Side-chain swaps in a minibinder against a Bacillus transglycosylase

The target was a Bacillus transglycosylase, or possibly one domain of it, with this sequence: MRKRTIVTCDKCSGSFVFKPLKRKLSDGIEMHYIKCRHCYKETVSYYIDGNIRQQIKANEVKRKGLQKRMVNAESKEEIESYVEQINKLSEDVGVQMDQLKVRIEKRGED

The binding site ran along the helices in the target's second half and across strands and loops nearer its N-terminus.

The first template was a 63-residue, three-helix minibinder: NINEKNIVLAETTVDTAKTVIINAKKKGRNVKLIAEVIMEDIKEMEKKYGLGKEFEEEFKEVL

A model of the two together, with the target as the first chain:
């Protein structure tokens, strides 16, 4: 963690440094979470499954191509377009993570 | 409202930005245009997530 981030536990209101943790679940799903150092409550940040991992890897290839195009770009508009495309790749992964989290946690409501 | 997912995404964006600047310098390209566009993008992250100020300073160090 290059940036110190302080978060507040929603159970005990204690403050602690953000330290991402992960745990493997069934079916190739990985849970990313934080744990309050005061009351030990675990709060899920997001889940990743095999489909999302494949998309992240594909995005790395696309991002490297867009980076090369930015280095060689001759106009501000070209650079802006490449930045927008890179941001879109991250946003699409974020949407997939949100959808996966809803699916996993909705199952627990039943 | 700190979202841990957004912290990870912001770190990826800054790492990407630093790589582009370093490579542009190696090729003798006009870094100023690239830096201007990237700086605006980092400032938007600050508005959205409250995470951009330290990343802005980190990005400026490679310029």
């Amino acid at each position: 963690m290059r940036k110190r981030t302080i978060v507040t536990c929603d159970k005990c209101s204690g403050s602690f440094v953000f330290k991402p943790l992960k745990r493997k679940l069934s079916d190739g799903i990985e849970m990313h979470y934080i744990k309050c150092r005061h009351c030990y409550k675990e709060t899920v940040s997001y889940y990743i499954d095999g489909n999302i991992r494949q998309q992240i890897k594909a995005n790395e290839v696309k991002r490297k191509g867009l980076q090369k195009r930015m280095v060689n770009a001759e106009s501000k508009e070209e650079i802006e377009s490449y930045v927008e495309q890179i941001n879109k790749l991250s946003e699409d992964v974020g949407v997939q993570m949100d959808q996966l989290k809803v699916r996993i946690e909705k199952r627990g409501e039943d | 409202n700190i979202n841990e997912k957004n912290i990870v995404l912001a770190e990826t964006t800054v790492d990407t930005a630093k790589t582009v600047i370093i490579n542009a310098k190696k090729k003798g390209r006009n870094v100023k245009l690239i830096a201007e566009v990237i700086m605006e993008d980092i400032k938007e992250m600050e508005k959205k997530y409250g995470l951009g100020k330290e990343f802005e300073e980190e990005f400026k160090e490679v310029l």

All structures and binding outcomes here were computed, and none was measured. Each variant was made from the template, meaning the best design up to that point.

The first variant combined Val14Glu and Ile34Tyr. Binder Val14, in helix 1, had only grazed target Arg2, while Ile34, in helix 2, had rested against target Ile79. Computed binding went down, and the variant had no reliable placement on the target. Tyrosine may have been too bulky beside Ile79, but the new charge could also have been responsible.

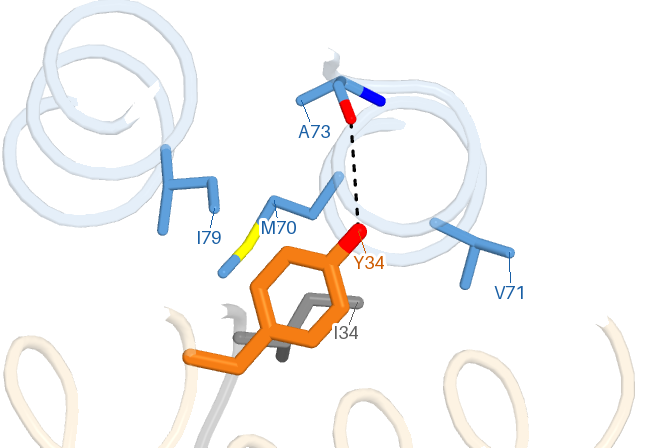
Ile34Tyr is shown with the old side chain gray, the new one orange, and target Met70, Val71, Ala73 and Ile79 blue. The close-ups each come from a single predicted structure, whose polar contacts are dashed; the discussion ignores those that don't recur across predictions.

Leu33Tyr came with Glu58Phe. Binder Leu33, in helix 2, had lain against target Lys76 and Ile79, and Glu58, in helix 3, had formed a salt bridge with target Arg2. The pair was predicted to weaken binding and left the complex uncertain. Either aromatic ring might have fitted poorly.

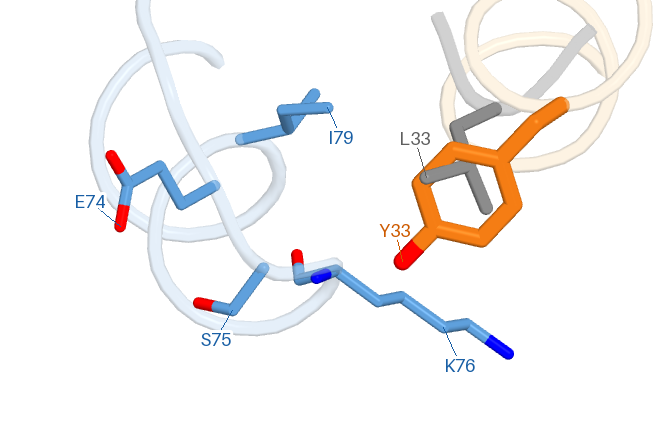
Leu33Tyr is shown with target Ser75, Lys76 and Ile79.

Ile7Val shortened a helix 1 side chain that had touched target Met1 and Phe18. Computed binding held steady. Valine met target Thr5 and Phe18, so the smaller hydrophobic group apparently sufficed. Like every variant that merely tied, this one was not carried forward.

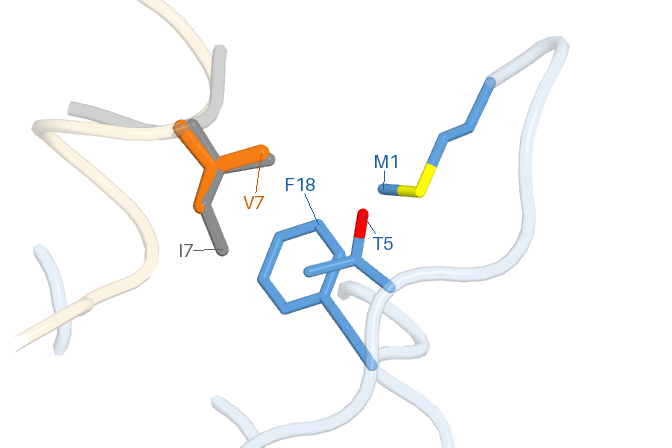
Ile7Val is shown with target Met1, Thr5 and Phe18.

Ile2Leu altered the binder's opening loop, where isoleucine had brushed target Val7. Predicted binding was about the same. Leucine sat more fully against Val7, and binder Glu4 gained a hydrogen bond to target Ser45, without evident benefit.

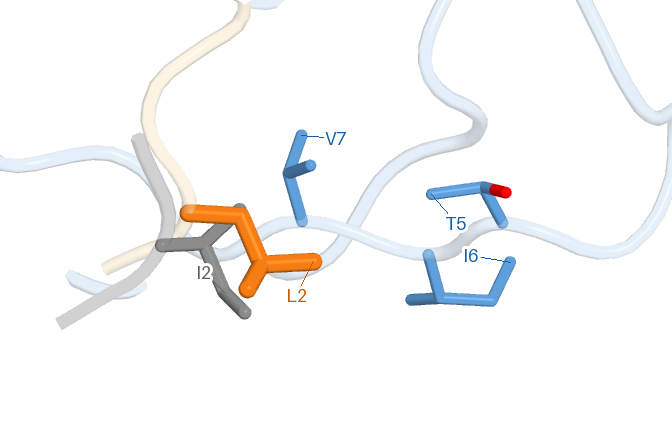
Ile2Leu is shown with target Thr5, Ile6 and Val7.

Glu11Phe replaced a helix 1 residue that had leaned on target Arg2 and made a backbone hydrogen bond to it. Computed binding hardly moved. Phenylalanine stayed against Arg2 without that bond, binder Lys48 gained a salt bridge to target Glu91, and binder Ile7 left target Met1. The gains and losses may have cancelled.

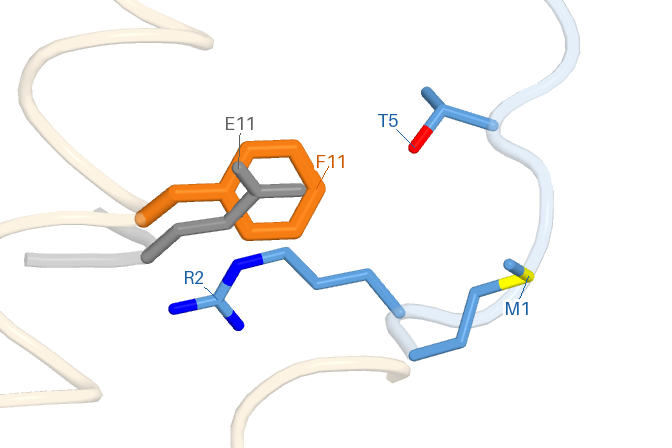
Glu11Phe is shown with target Met1, Arg2 and Thr5.

Glu4Asp and Asp15Leu were made together in helix 1, where Glu4 had touched target Phe18 and Asp15 had paired with the charge of target Arg2. They left predicted binding essentially unchanged. Asp4 still reached Phe18, but Leu15 found no lasting partner, and binder Glu58 also lost its salt bridge to Arg2. Those charge pairs therefore seemed dispensable here.

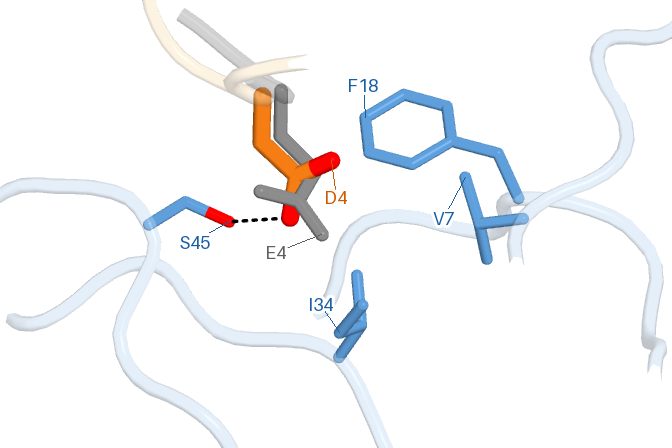
Glu4Asp is shown with target Phe18, Ile34 and Ser45.

Val37Tyr enlarged a helix 2 residue nestled among target Lys76, Ile79 and Glu80. The swap was predicted to weaken binding, and no dependable bound arrangement emerged. The ring probably needed more room than the facing helices allowed.

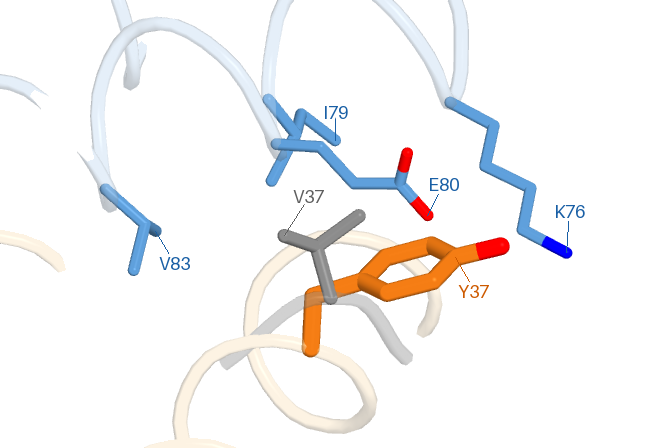
Val37Tyr is shown with target Lys76, Ile79 and Glu80.

Val20Leu was paired with Asp41Leu. Binder Val20, in helix 1, had contacted target Gln67 and Met70, while Asp41, in helix 2, had touched target Val83 and hydrogen-bonded to target Asn87. Computed binding fell, and the binder's position became uncertain. Leucine's side chain cannot form that hydrogen bond, though crowding at position 20 was another possible cause.

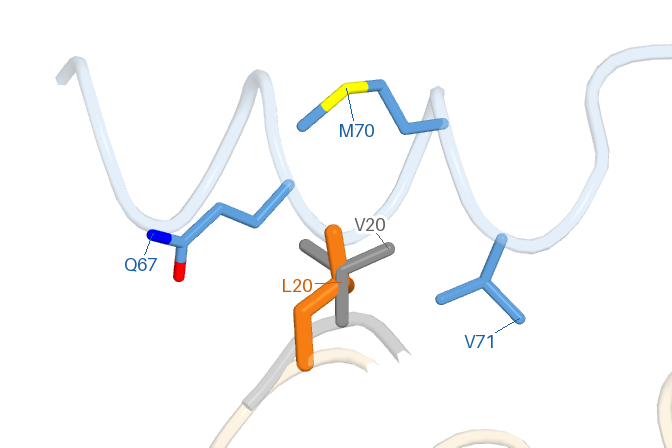
Val20Leu is shown with target Gln67, Met70 and Val71.

Val37Ala trimmed the binder valine that faced target Lys76, Ile79 and Glu80. Computed binding went down, with no trustworthy model of the complex. Since both tyrosine and alanine fared worse, the space seemed to suit a side chain of about valine's size.

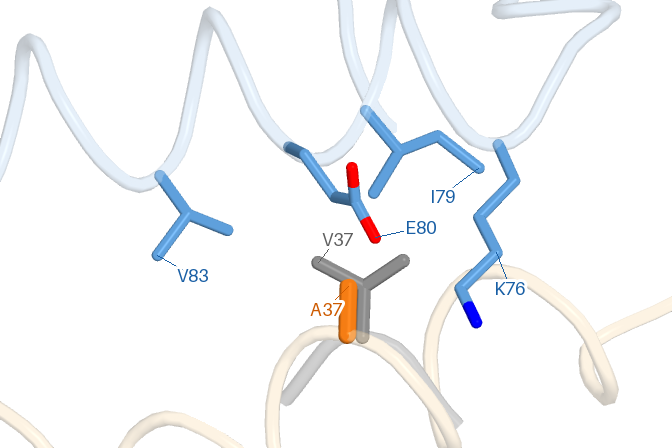
Val37Ala is shown with target Lys76, Ile79 and Glu80.

Glu58Trp changed only the helix 3 glutamate that had lain along target Arg2 in a salt bridge. It was predicted to weaken binding, and the binder could not be placed reliably. Because that bridge had been lost earlier without penalty, tryptophan's bulk was a likelier cause than the missing bridge alone.

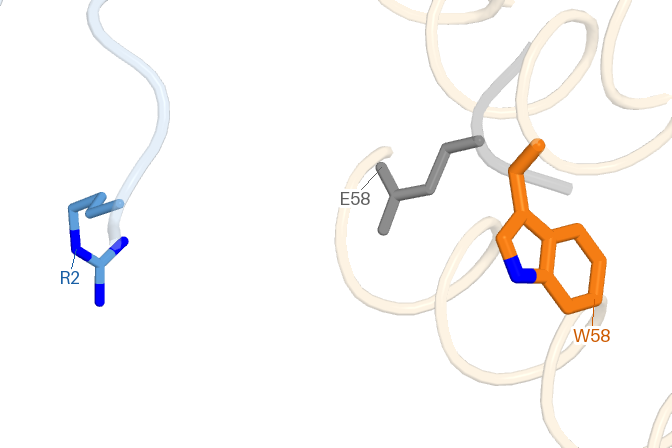
Glu58Trp is shown with target Arg2.

Glu11Tyr accompanied Arg29Met. Binder Glu11 had contacted target Arg2, and Arg29, in the loop after helix 1, had touched target Val71 and hydrogen-bonded to target Asn72. Computed binding dropped. With no credible bound structure, the loss could not be traced to either swap, although phenylalanine had shown that position 11 could accept a ring.

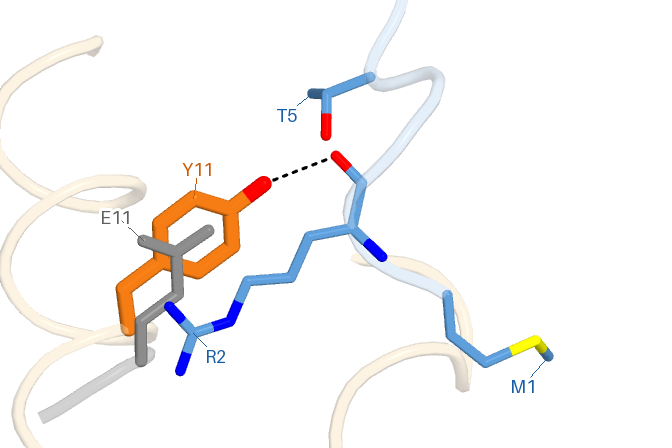
Glu11Tyr is shown with target Met1, Arg2 and Thr5.

Glu4Pro replaced the glutamate that had rested on target Phe18 near the start of helix 1. Computed binding went up sharply, and this variant became the template. Proline settled against target Ile34 and Ser45, binder Val8 reached target Phe18, and the binder's own Ile34 reached target Val71. Binder Lys5, Ile7 and Val37 lost touch with target Met1, Met97 or Lys76, Lys5 leaving Met97 and Val37 leaving Lys76. Proline is well tolerated in a helix's first turn, and its rigid, uncharged ring probably fitted the target's strands better than glutamate or aspartate had.

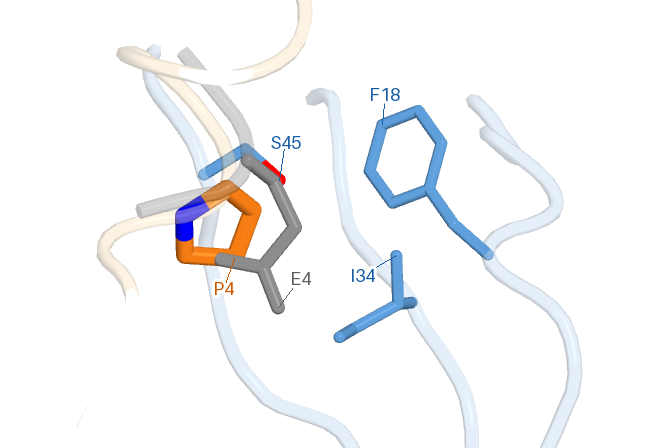
Glu4Pro is shown with target Phe18, Ile34 and Ser45.

Glu58Trp was then made in the Pro4 template, where the glutamate still formed its salt bridge with target Arg2. The swap was predicted to weaken binding greatly, and the model gave no convincing complex. The large ring appeared unsuitable in either template.

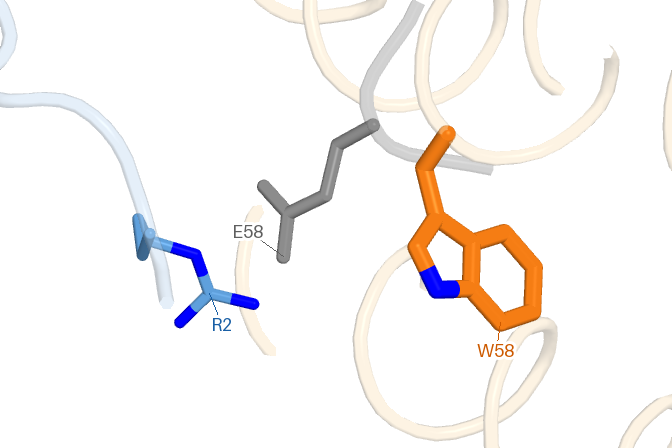
Glu58Trp is shown with target Arg2, the variant overlaid on the template's pose.

Lys5Ser removed a helix 1 lysine that had touched target Tyr46 and formed a salt bridge with target Asp98. Computed binding went down. Serine contacted only target Ser45, presumably lacking the reach and charge to hold the former partners.

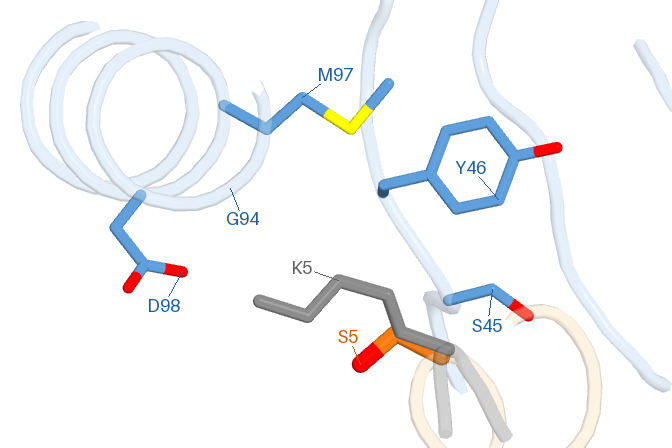
Lys5Ser is shown with target Ser45, Tyr46 and Asp98.

Lys5Arg exchanged the same lysine, beside target Tyr46 and Asp98. Predicted binding stayed level. Arginine kept both contacts and added a hydrogen bond to the backbone of target Gly94, while binder Ile2 met target Val7, Thr8 and Ile34. Taken with the serine result, this suggested that a long, positive side chain was what mattered.

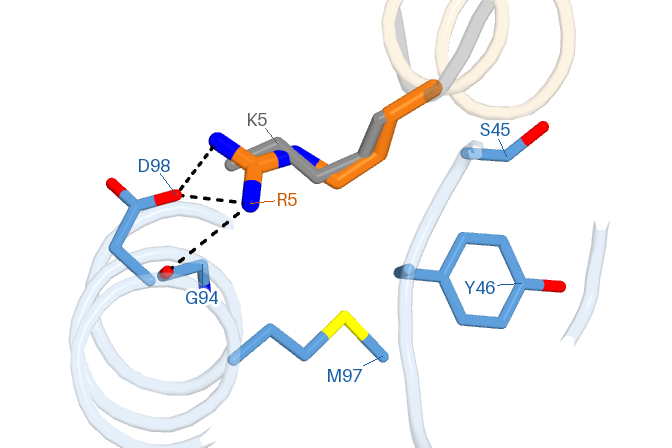
Lys5Arg is shown with target Tyr46, Gly94 and Asp98.

Thr13Ile changed a helix 1 residue that had made no consistent contact with the target. It was predicted to strengthen binding and joined Pro4 in the template. Isoleucine only skimmed target Asn87 and Ser90. Elsewhere, binder Asn1 gained a hydrogen bond to the backbone of target Thr8, and binder Pro4 and Lys5 met target Phe18 and Gly94, respectively. The light local contact explained little, but isoleucine favors helices more than threonine does and may have steadied this one.

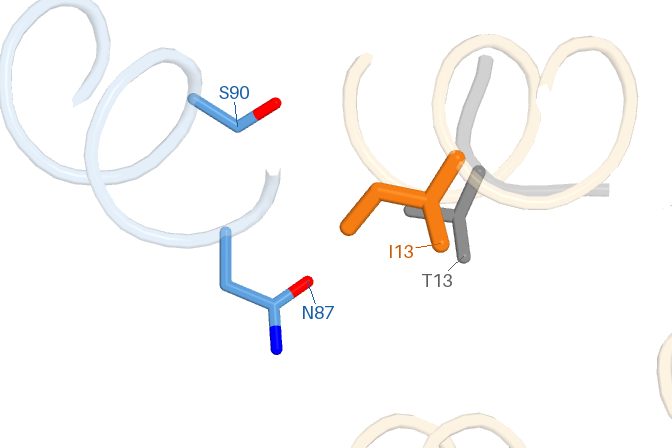
Thr13Ile is shown with target Asn87 and Ser90.

Ile7Leu was combined with Asp41Asn. Binder Ile7 had lain against target Thr5 and Phe18, and Asp41 had touched target Val83 while hydrogen-bonding to target Asn87. Computed binding went up, and both swaps entered the template. The new residues kept the old contacts. Binder Leu9 now pressed against target Ser90 and Val93, with a backbone hydrogen bond to Ser90, while binder Lys5 lost its hold on target Gly94. Helix 1 may have seated itself better, but neither swap could be credited alone.

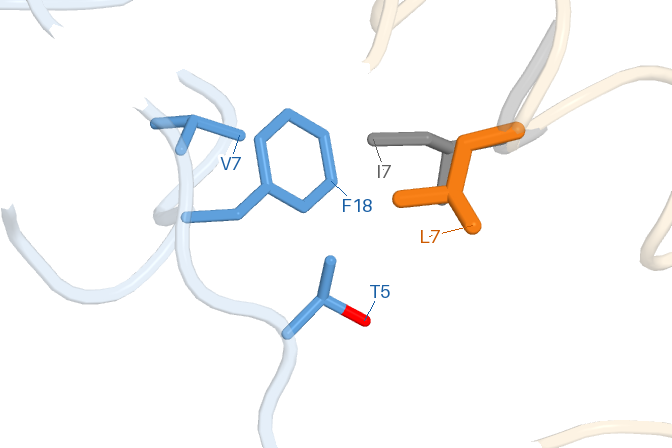
Ile7Leu is shown with target Thr5, Val7 and Phe18.

Arg29Ile replaced the loop arginine that had touched target Val71 and Asn72 and hydrogen-bonded to the latter. Computed binding was little changed, and the template kept arginine. Isoleucine retained only the Val71 contact, suggesting that the hydrogen bond contributed little.

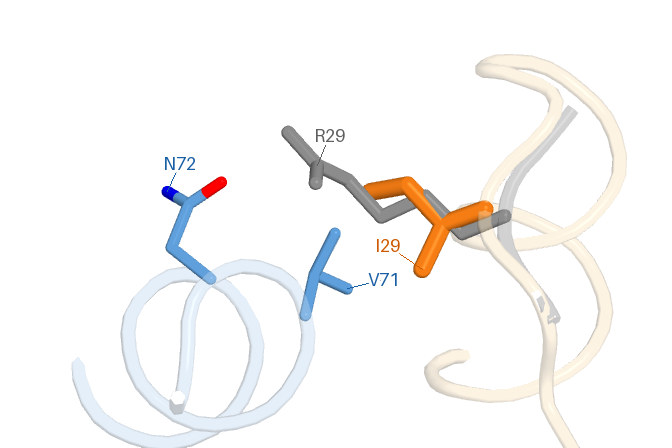
Arg29Ile is shown with target Val71 and Asn72.

The best design carried Glu4Pro, Ile7Leu, Thr13Ile and Asp41Asn. Its interface was modelled with confidence, and it was predicted to bind far better than the start. Its sequence was: NINPKNLVLAETIVDTAKTVIINAKKKGRNVKLIAEVIMENIKEMEKKYGLGKEFEEEFKEVL

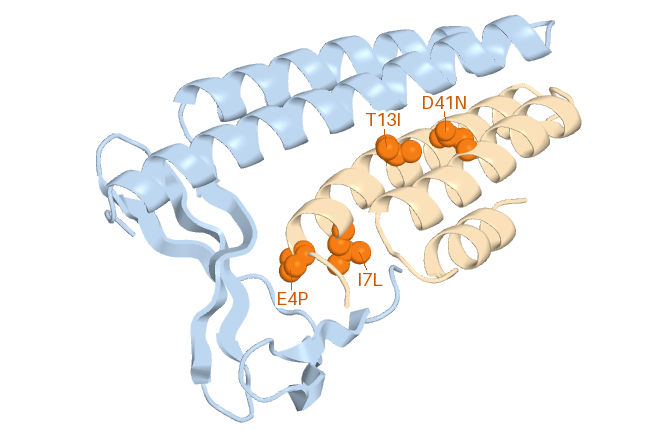
The whole final complex is shown with the target pale blue, the binder pale orange, and side chains that differ from the start as orange spheres.

Overall, the predictions favored an interface carried mainly by binder helices 1 and 2. In helix 1, they favored proline at position 4 against target Phe18, Ile34 and Ser45, a long positive side chain at 5 for target Tyr46 and Asp98, and isoleucine at 13 beside target Asn87 and Ser90. In helix 2, they favored valine at 37 against target Ile79 and Glu80. Leucine at 7, on target Phe18, and asparagine at 41, hydrogen-bonded to target Asn87, were favored as a pair. Binder Val20, Leu33 and Ile34 supplied aliphatic contacts, although the case for keeping them rested on double swaps.

Binder positions 2, 11, 15 and 29 each tolerated some change. The swaps to avoid, as modelled, were serine at 5, alanine or tyrosine at 37, and tryptophan in place of glutamate at 58.